Biochemist: The target is a DUF1330 domain-containing protein from Myxococcota, with this sequence: MSRPRRPHSPLHRSDRRHVGRGGARTMTAYCLWNVRAVHDPAAMADYVAKVPPTVAQFGGEYLVVGGPLEPVEGEWRPDYPVLIRFPSMASARAWYDSPEYGALREQRLRATSGDAVFMDSSGVTEHLAPRPDAPSGRAH

The starting antibody Fv, numbered sequentially along each chain, is: VH: QVQLQESGPGLVAPSQSLSITCTVSGFSITYFDLNWVRQPPGKGLEWLGMIRYGGSTYYNSALKSRLSISKDNSKSQVFLKMNSLHTDDTARYYCARDIALIMDYWGQGTTVTVSS VL: DIVLTQSPASLSASVGETVTITCRASGNIYKRLAWYQQKQGKSPQLLVYYASNLLDGVPSRFSGSGSGTQYSLKINSLQPDDFGSYYCQHIDFTYTFGGGTKLEIK

In silico complex, binder last:
């Protein structure tokens, strides 16, 4: 990616530019749900059985589906978090608004109470890129 | 119609191993987590552990060294193994379907007696 | 880990009475509490989730309440079919149960 440029000549630029690769920021999207309560367990079970293929069709990947939580600070206490990564905000929105997901979305909204937020990596810069892990071990 | 059914050995000698099978129908264990819970005669419920739909397992910390949970997705079966049995392990053993950390469907349970 | 303490451990009551069973948590559980009923000789059945939500099909004479560390299950107009044991459960990844309350009909 860092080699798309040509010599100072402006004329060389139009011939050799890497379209769609250089300078574009493809922002990974992270979609976070917290399921606060399940009002209709049967409808939720049906949803759980059917939703994963729709996520996969749009390039999504489940990263967290409940599991152990360790509160560290503050007042926020998630009940049952779900985190899905999509290749972009556009792909996340396309899935959410898709015919494939639409009826399942409505079923989930009727069967549960919760919150959802979509966020992307637009705030990350290269100097905030991965750091070495802290050397401290976890205490039990 | 969701159903879970436990099948176990009935009587087992101390120091031996216990194996119980949970067979499910009406839902897929490739999408649902399952829990194991036991109940000694006349006593309360004790969570033993669970297997995630993806195969990860978690156990009651007090029993972890003796427990193993596994599954066979193609047979719709989940397995509990407990080693080094003691008479205090006499109980009714249940499997139960998990929905967001609550257990909405339970099997009928199977009684295991640990006695010489 | 959270410890749940149910009280009373057992009680006897007559048909038509109102009973209350309590579940005390060792720390704030933010209404993440379920109640199960276990009729004599049967498996447990979910009644209440998130402290106060009745599962569809559960009679309205059952109600759950509470917040923080103190939670209750109330049964109005007790029926013979309500005889059995009741367990609270912390809705978290430890799946901690209370010790149970055995309800006997006089």
């Amino acid at each position: 990616m860092s080699r798309p440029r040509r010599p100072h000549s402006p004329l060389h630029r139009s011939d050799r530019r890497h379209v769609g690769r250089g300078g574009a920021r493809t922002m990974t999207a992270y979609c976070l749900w917290n399921v606060r309560a399940v009002h209709d367990p049967a409808a939720m079970a049906d949803y759980v059985a059917k939703v994963p293929p729709t996520v996969a069709q749009f390039g999504g990947e489940y990263l967290v589906v409940g599991g152990p939580l360790e509160p560290v600070e503050g007042e926020w206490r998630p009940d049952y978090p779900v985190l899905i990564r999509f290749p972009s905000m556009a792909s996340a929105r396309a899935w959410y608004d898709s015919p494939e997901y639409g009826a399942l979305r409505e079923q989930r909204l009727r069967a549960t109470s919760g919150d959802a937020v979509f966020m992307d990596s637009s705030g990350v810069t290269e100097h905030l890129a991965p750091r070495p892990d802290a050397p401290s071990g976890r205490a039990h | 119609q969701v159903q879970l059914q436990e099948s176990g050995p009935g009587l087992v000698a101390p120091s031996q191993s216990l194996s119980i099978t949970c067979t499910v129908s009406g839902f897929s264990i490739t999408y649902f987590d399952l829990n194991w819970v036991r109940q000694p005669p006349g006593k309360g419920l004790e969570w033993l552990g669970m297997i995630r739909y993806g195969g990860s397992t978690y156990y009651n910390s007090a029993l972890k060294s003796r427990l193993s949970i596994s599954k066979d997705n193609s047979k719709s079966q989940v397995f509990l193994k407990m080693n080094s049995l003691h008479t205090d392990d006499t109980a009714r053993y249940y499997c139960a379907r998990d929905i967001a950390l609550i257990m909405d469907y339970w099997g009928q349970g199977t009684t295991v007696t640990v006695s010489s | 880990d959270i410890v749940l303490t149910q009280s009373p451990a057992s009680l006897s009551a007559s048909v038509g009475e109102t009973v209350t069973i309590t579940c005390r948590a060792s720390g704030n559980i933010y209404k993440r509490l379920a109640w199960y009923q276990q009729k004599q000789g049967k498996s447990p059945q979910l009644l209440v989730y998130y402290a106060s939500n009745l599962l569809d099909g559960v009679p309205s004479r059952f109600s759950g309440s509470g917040s923080g560390t103190q939670y209750s299950l109330k049964i109005n107009s007790l029926q013979p079919d309500d005889f059995g044991s009741y367990y609270c459960q912390h809705i978290d990844f430890t799946y901690t149960f209370g010790g149970g309350t055995k309800l006997e009909i006089k």

Structural biologist: All the structures and effects here are model predictions, with no experimental test behind them.

Biochemist: What does heavy-chain Y31->E + R52->I do?

Structural biologist: The variant is predicted to bind far more weakly. In the parent sequence, heavy-chain Y31 in CDR-H1 rests against target P52, and R52 in CDR-H2 hydrogen-bonds to the backbone of target V65. Isoleucine cannot donate that bond, and glutamate puts a charge in place of a ring. The variant has no reliable docking, so the two effects cannot be separated.

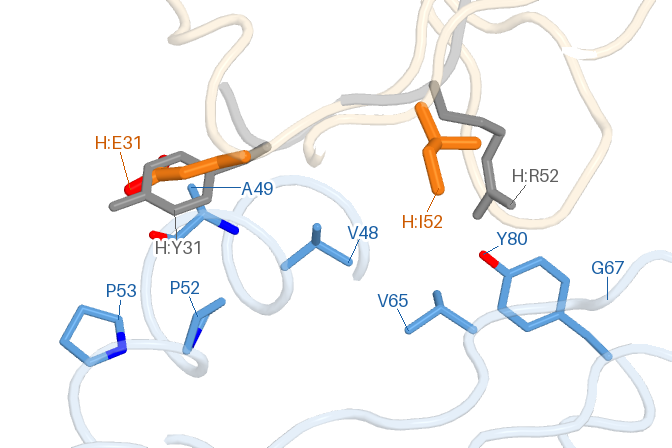
Heavy-chain Y31->E + R52->I near target P52 and V65, with old side chains gray, new ones orange and target residues blue. Dashes in these pictures mark polar contacts in a single prediction; some don't hold up in repeat predictions, and the text doesn't count them.

Biochemist: How about heavy-chain R52->H with light-chain Y30->H + R32->F?

Structural biologist: That is expected to reduce affinity sharply. In CDR-L1 of the parent sequence, Y30 lies against target R77, while R32 forms a salt bridge with target D79 and bonds to the backbone of R77 and P78. Phenylalanine can supply neither the charge nor those bonds, and histidine has less reach than heavy-chain R52. Either loss could matter, but the new complex is too uncertain to tell.

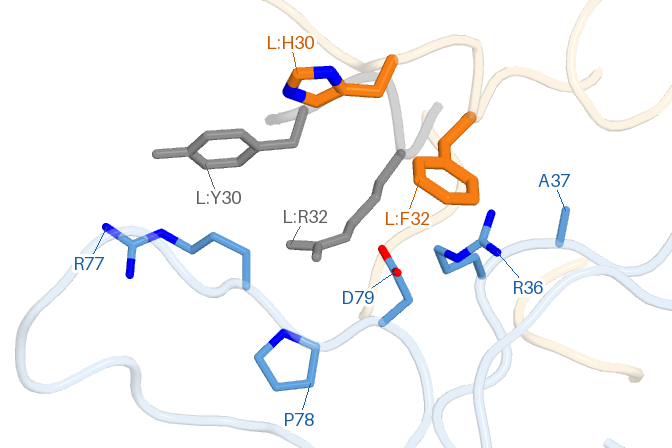
Light-chain Y30->H + R32->F with target R77, P78 and D79.

Biochemist: And heavy-chain F32->M with light-chain L55->M?

Structural biologist: Predicted affinity is about the same, so the parent sequence stays. On the target helix, heavy-chain M32 keeps the contact with A45 but loses V48, and light-chain M55 meets P41 as leucine does. Heavy-chain R52 gains a hydrogen bond to target Y80, while heavy-chain Y31 and Y53 lose target P52 and V65. These changes may roughly cancel.

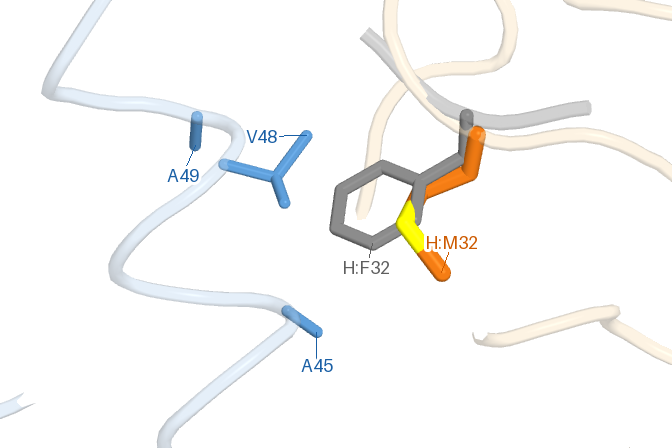
Heavy-chain F32->M beside target A45, V48 and A49.

Biochemist: What if light-chain L55->M is paired with light-chain Y49->F?

Structural biologist: Again, little change in affinity is expected. Without its hydroxyl, this framework residue loses a hydrogen bond to the backbone of target H39, but its ring keeps V38 and H39 and adds D40 and P41, which light-chain M55 now only grazes. Light-chain Y30 and R32 also lose some hold on target R77 and P78. The hydroxyl seems dispensable here.

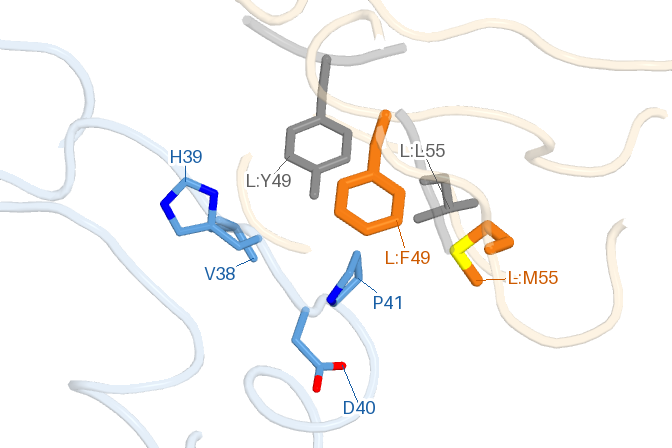
Light-chain Y49->F + L55->M along target V38, H39, D40 and P41.

Biochemist: What comes of heavy-chain F32->Y + R52->H + A100->S?

Structural biologist: Much weaker binding is predicted, with no dependable structure. Hydroxyls are added at heavy-chain F32, which faces nonpolar target A45 and V48, and at A100 in CDR-H3, which just brushes target V38 and Y80. Burying them without partners could be costly, but the arginine that bonds to target V65 is also gone.

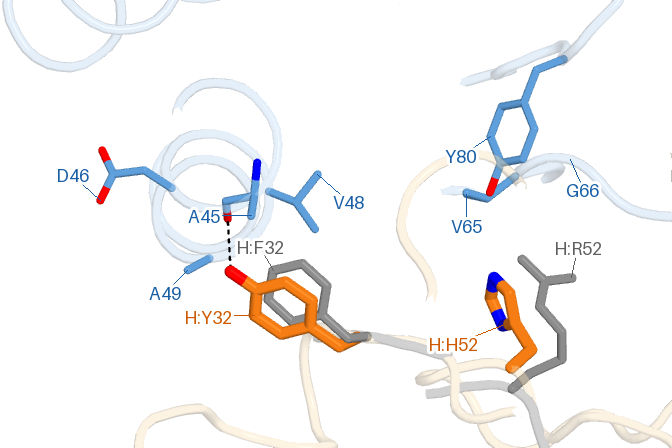
Heavy-chain F32->Y + R52->H near target A45, V48 and V65.

Biochemist: Take heavy-chain D104->I with light-chain Y30->G + L55->I.

Structural biologist: The variant is predicted to bind about as tightly as the parent sequence. Both isoleucines touch target P41, which the aspartate scarcely reaches. Light-chain G30 gives up the contact with target R77, and light-chain R32 loses its bond to target P78. A small nonpolar gain may offset those losses; in any case, the ring at light-chain 30 appears optional.

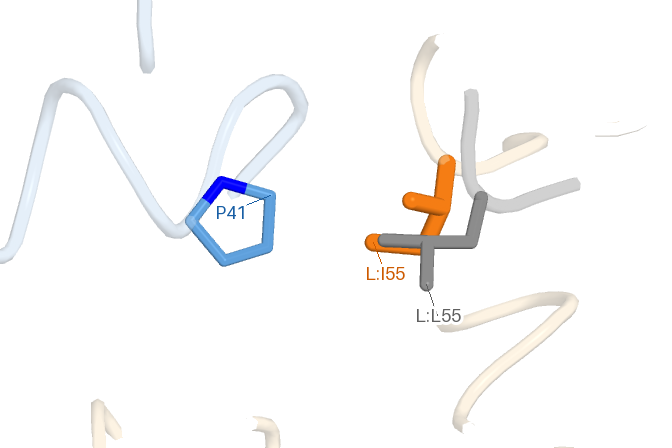
Light-chain L55->I next to target P41.

Biochemist: What about heavy-chain Y31->F + R52->V?

Structural biologist: The expected result is a large loss of affinity. Phenylalanine keeps a ring that could still meet target P52, whereas valine cannot replace the arginine's bond to target V65. That makes R52->V the likelier cause, though there is no trustworthy arrangement to check.

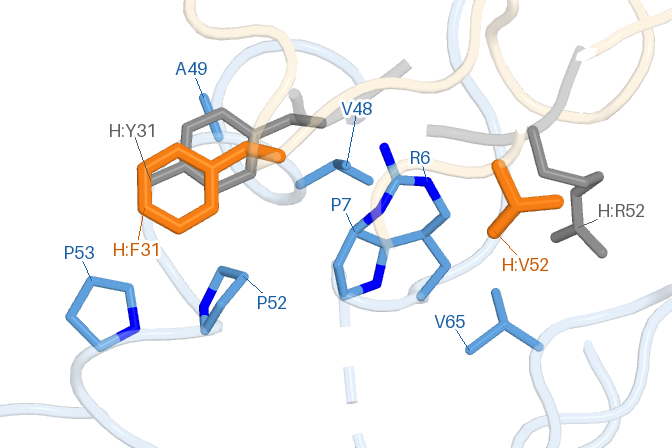
Heavy-chain Y31->F + R52->V with target P52, P53 and V65.

Biochemist: And heavy-chain Y31->L + F32->E + R52->L?

Structural biologist: This is predicted to bind far more weakly and cannot be placed with confidence. Leucines replace the ring against target P52 and the donor to target V65, while glutamate would bring a charge to nonpolar target A45 and V48. Every variant lacking heavy-chain R52 has fallen steeply so far, though always with other substitutions present.

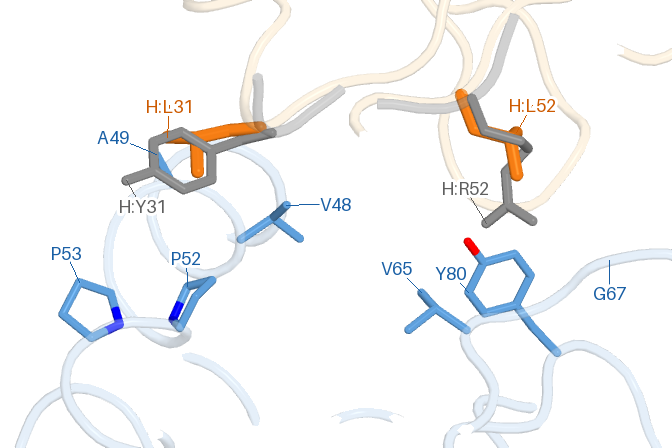
Heavy-chain Y31->L + R52->L laid onto the parent sequence's pose, near target P52 and V65.

Biochemist: How does light-chain Y49->F + F93->S fare?

Structural biologist: It is expected to reduce affinity greatly, and its docking is unresolved. Light-chain F93 in CDR-L3 normally covers target G67 and P68, a loop surface well suited to a flat ring and hard for serine to cover. Since Y49->F is tolerated in an earlier step, I infer that F93->S is the main problem.

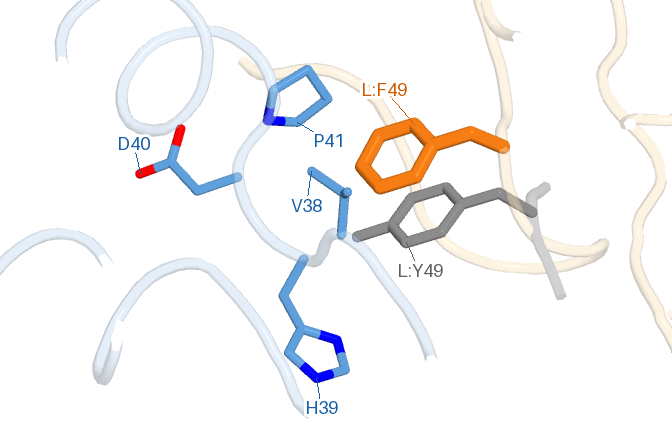
Light-chain Y49->F beside target V38, H39, D40 and P41.

Biochemist: What happens with heavy-chain F32->W + I99->V + D104->Q?

Structural biologist: Predicted binding is much weaker. Heavy-chain F32 and I99 both lean on target A45, and D104 lies at the fringe near target P41. Tryptophan might crowd the helix while valine covers less of it, but without a credible complex the contacts cannot explain the drop.

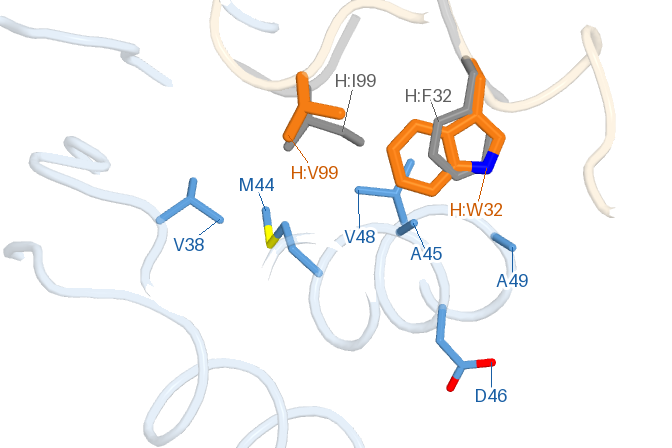
Heavy-chain F32->W + I99->V laid onto the parent sequence's pose, near target A45 and V48.

Biochemist: And heavy-chain Y31->K + A100->F?

Structural biologist: This variant is predicted to bind far more tightly, and it becomes the parent sequence. Where alanine only skims target V38 and Y80, heavy-chain F100 nestles among V35, V38, M44, V48 and Y80, a largely nonpolar pocket between helix and strands. Heavy-chain K31 trades target P52 for A49, touching it and bonding to its backbone. Heavy-chain R52 adds a bond to target Y80, although heavy-chain F32 and Y53 lose target V48 and V65. Filling the pocket is a plausible source of the gain, but the lysine may contribute too.

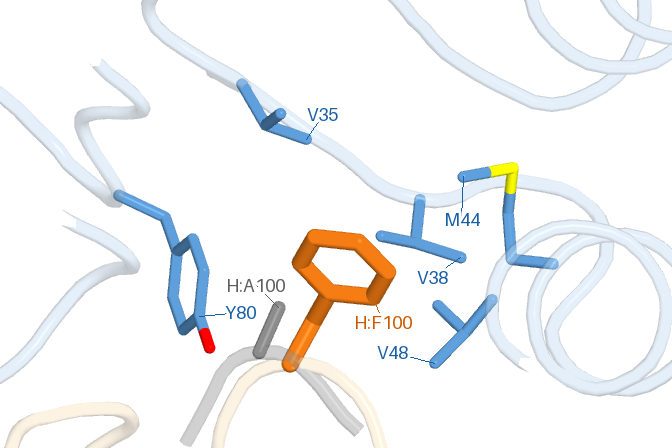
Heavy-chain A100->F among target V35, V38, M44, V48 and Y80.

Biochemist: From there, what does heavy-chain Y58->L with light-chain Y30->R + N53->E do?

Structural biologist: It is expected to enhance affinity, and all three substitutions carry forward into a new parent sequence. Light-chain R30 exchanges contact with target R77 for a salt bridge to D79. Light-chain E53 in CDR-L2 hydrogen-bonds to target H39, which asparagine hardly contacts, and heavy-chain L58 keeps the contact with target P68.

Elsewhere, heavy-chain F32 and Y53 recover target V48 and V65, heavy-chain R52 swaps its bond to target Y80 for one to the G67 backbone, and light-chain R32 loses its bond to target R77. The new polar pairings probably help, though none is isolated.

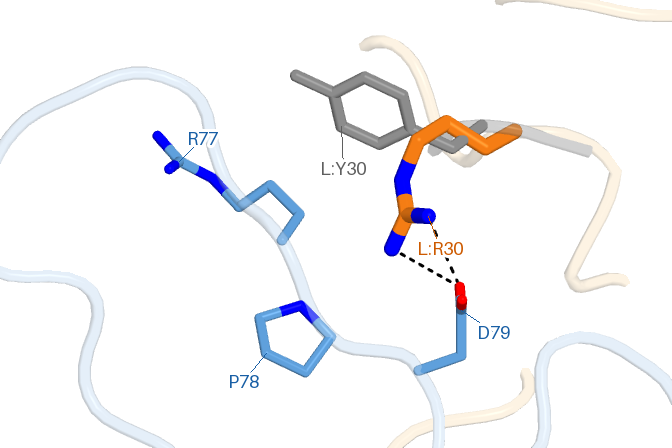
Light-chain Y30->R with target R77, P78 and D79.

Biochemist: What is the effect of heavy-chain Y53->F + I99->V?

Structural biologist: Affinity is predicted to stay essentially level, so neither is kept. Phenylalanine still rests on target V65, and valine still reaches target A45. These contacts apparently need nonpolar surface, without depending on the hydroxyl or the extra carbon.

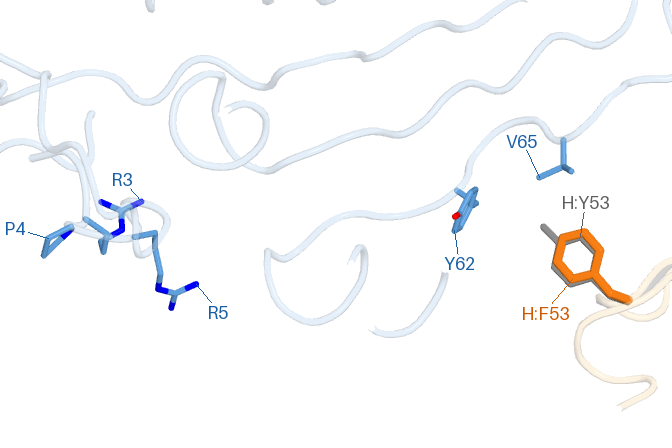
Heavy-chain Y53->F near target Y62 and V65.

Biochemist: And heavy-chain I99->V with light-chain R32->N?

Structural biologist: Now the antibody is predicted to bind much more weakly. In the current parent sequence, light-chain R32 bonds to the backbone of target R36 and forms a salt bridge with D79. Short, neutral asparagine loses both. The antibody shifts: heavy-chain V99 touches target P41 and M44 as well as A45, light-chain Y50 moves from target V38 to H39, and light-chain E53 loses its bond to H39. Because I99->V is tolerated in the previous step, losing the arginine is the likely cause.

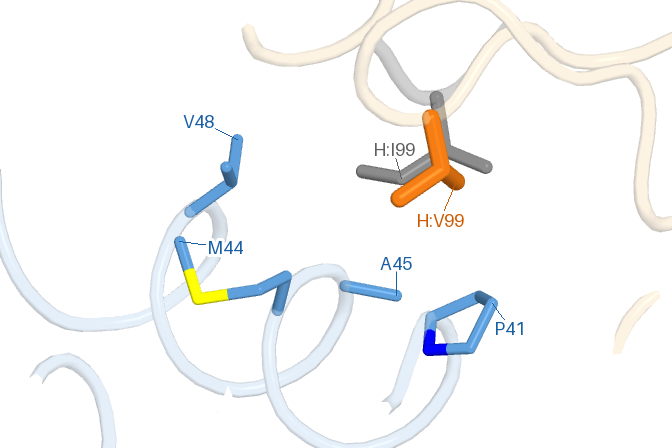
Heavy-chain I99->V beside target P41, M44, A45 and V48.

Biochemist: How about heavy-chain R52->V + Y53->E?

Structural biologist: That pair is expected to reduce affinity severely. The arginine's bonds to the backbone of target V65 and G67 disappear, as does the tyrosine's contact with V65, and neither replacement engages the target consistently. The antibody moves, bringing light-chain F93 against target Y80. This fits an anchoring role for heavy-chain R52, although placing a charge opposite target V65 may also hurt.

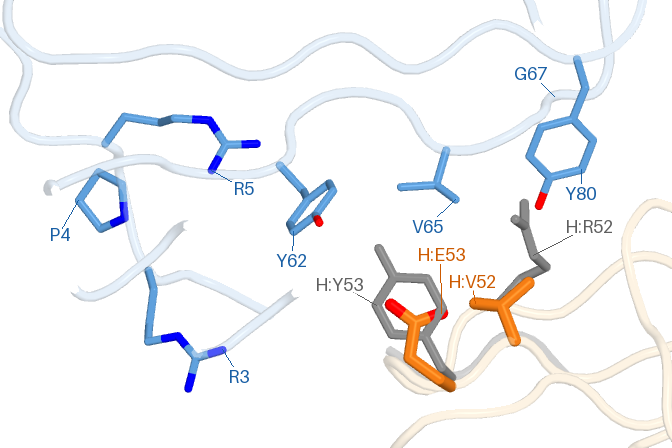
Heavy-chain R52->V + Y53->E near target V65, G67 and Y80.

Biochemist: Which design comes out best overall?

Structural biologist: The one with heavy-chain Y31->K + Y58->L + A100->F and light-chain Y30->R + N53->E. It has a confidently modelled interface and is predicted to bind far more tightly than the starting antibody.

Its sequence is: VH: QVQLQESGPGLVAPSQSLSITCTVSGFSITKFDLNWVRQPPGKGLEWLGMIRYGGSTLYNSALKSRLSISKDNSKSQVFLKMNSLHTDDTARYYCARDIFLIMDYWGQGTTVTVSS VL: DIVLTQSPASLSASVGETVTITCRASGNIRKRLAWYQQKQGKSPQLLVYYASELLDGVPSRFSGSGSGTQYSLKINSLQPDDFGSYYCQHIDFTYTFGGGTKLEIK

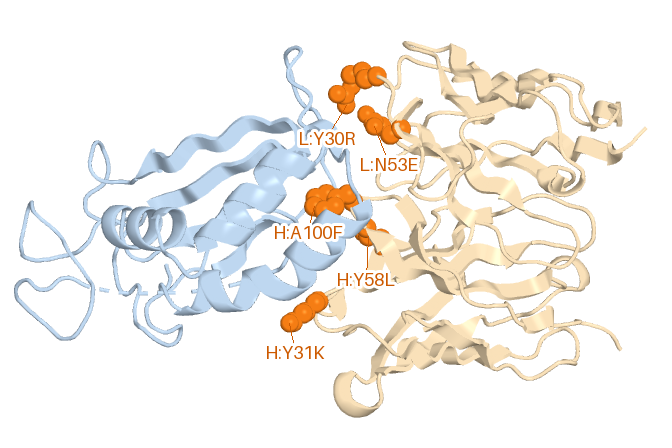
The final complex, with the target pale blue, the antibody pale orange and side chains that differ from the start as orange spheres.

Biochemist: So what does this target want from a binder?

Structural biologist: The predictions favor a nonpolar center ringed by polar anchors. A large hydrophobic side chain such as heavy-chain F100 suits the pocket of target V35, V38, M44, V48 and Y80. Around it, heavy-chain F32 and I99 cover the target helix, heavy-chain Y53 and L101 meet target V65 and Y80, and light-chain F93 lies across target G66 to P68.

At the rim, they favor long hydrogen-bond donors: heavy-chain R52 for the backbone of target V65 and G67, heavy-chain K31 for that of target A49, and light-chain R32, joined by R30, opposite the negative charge of target D79. Light-chain E53 provides a partner for target H39, with the rings of light-chain Y49 and Y50 alongside.

Modest nonpolar swaps appear tolerated at heavy-chain 53, 58 and 99 and light-chain 49 and 55. The predictions argue against replacing heavy-chain R52 or light-chain R32, shrinking light-chain F93 to a small polar residue and, less certainly, putting charge or extra bulk at heavy-chain 32, though all of these lessons rest on combined substitutions.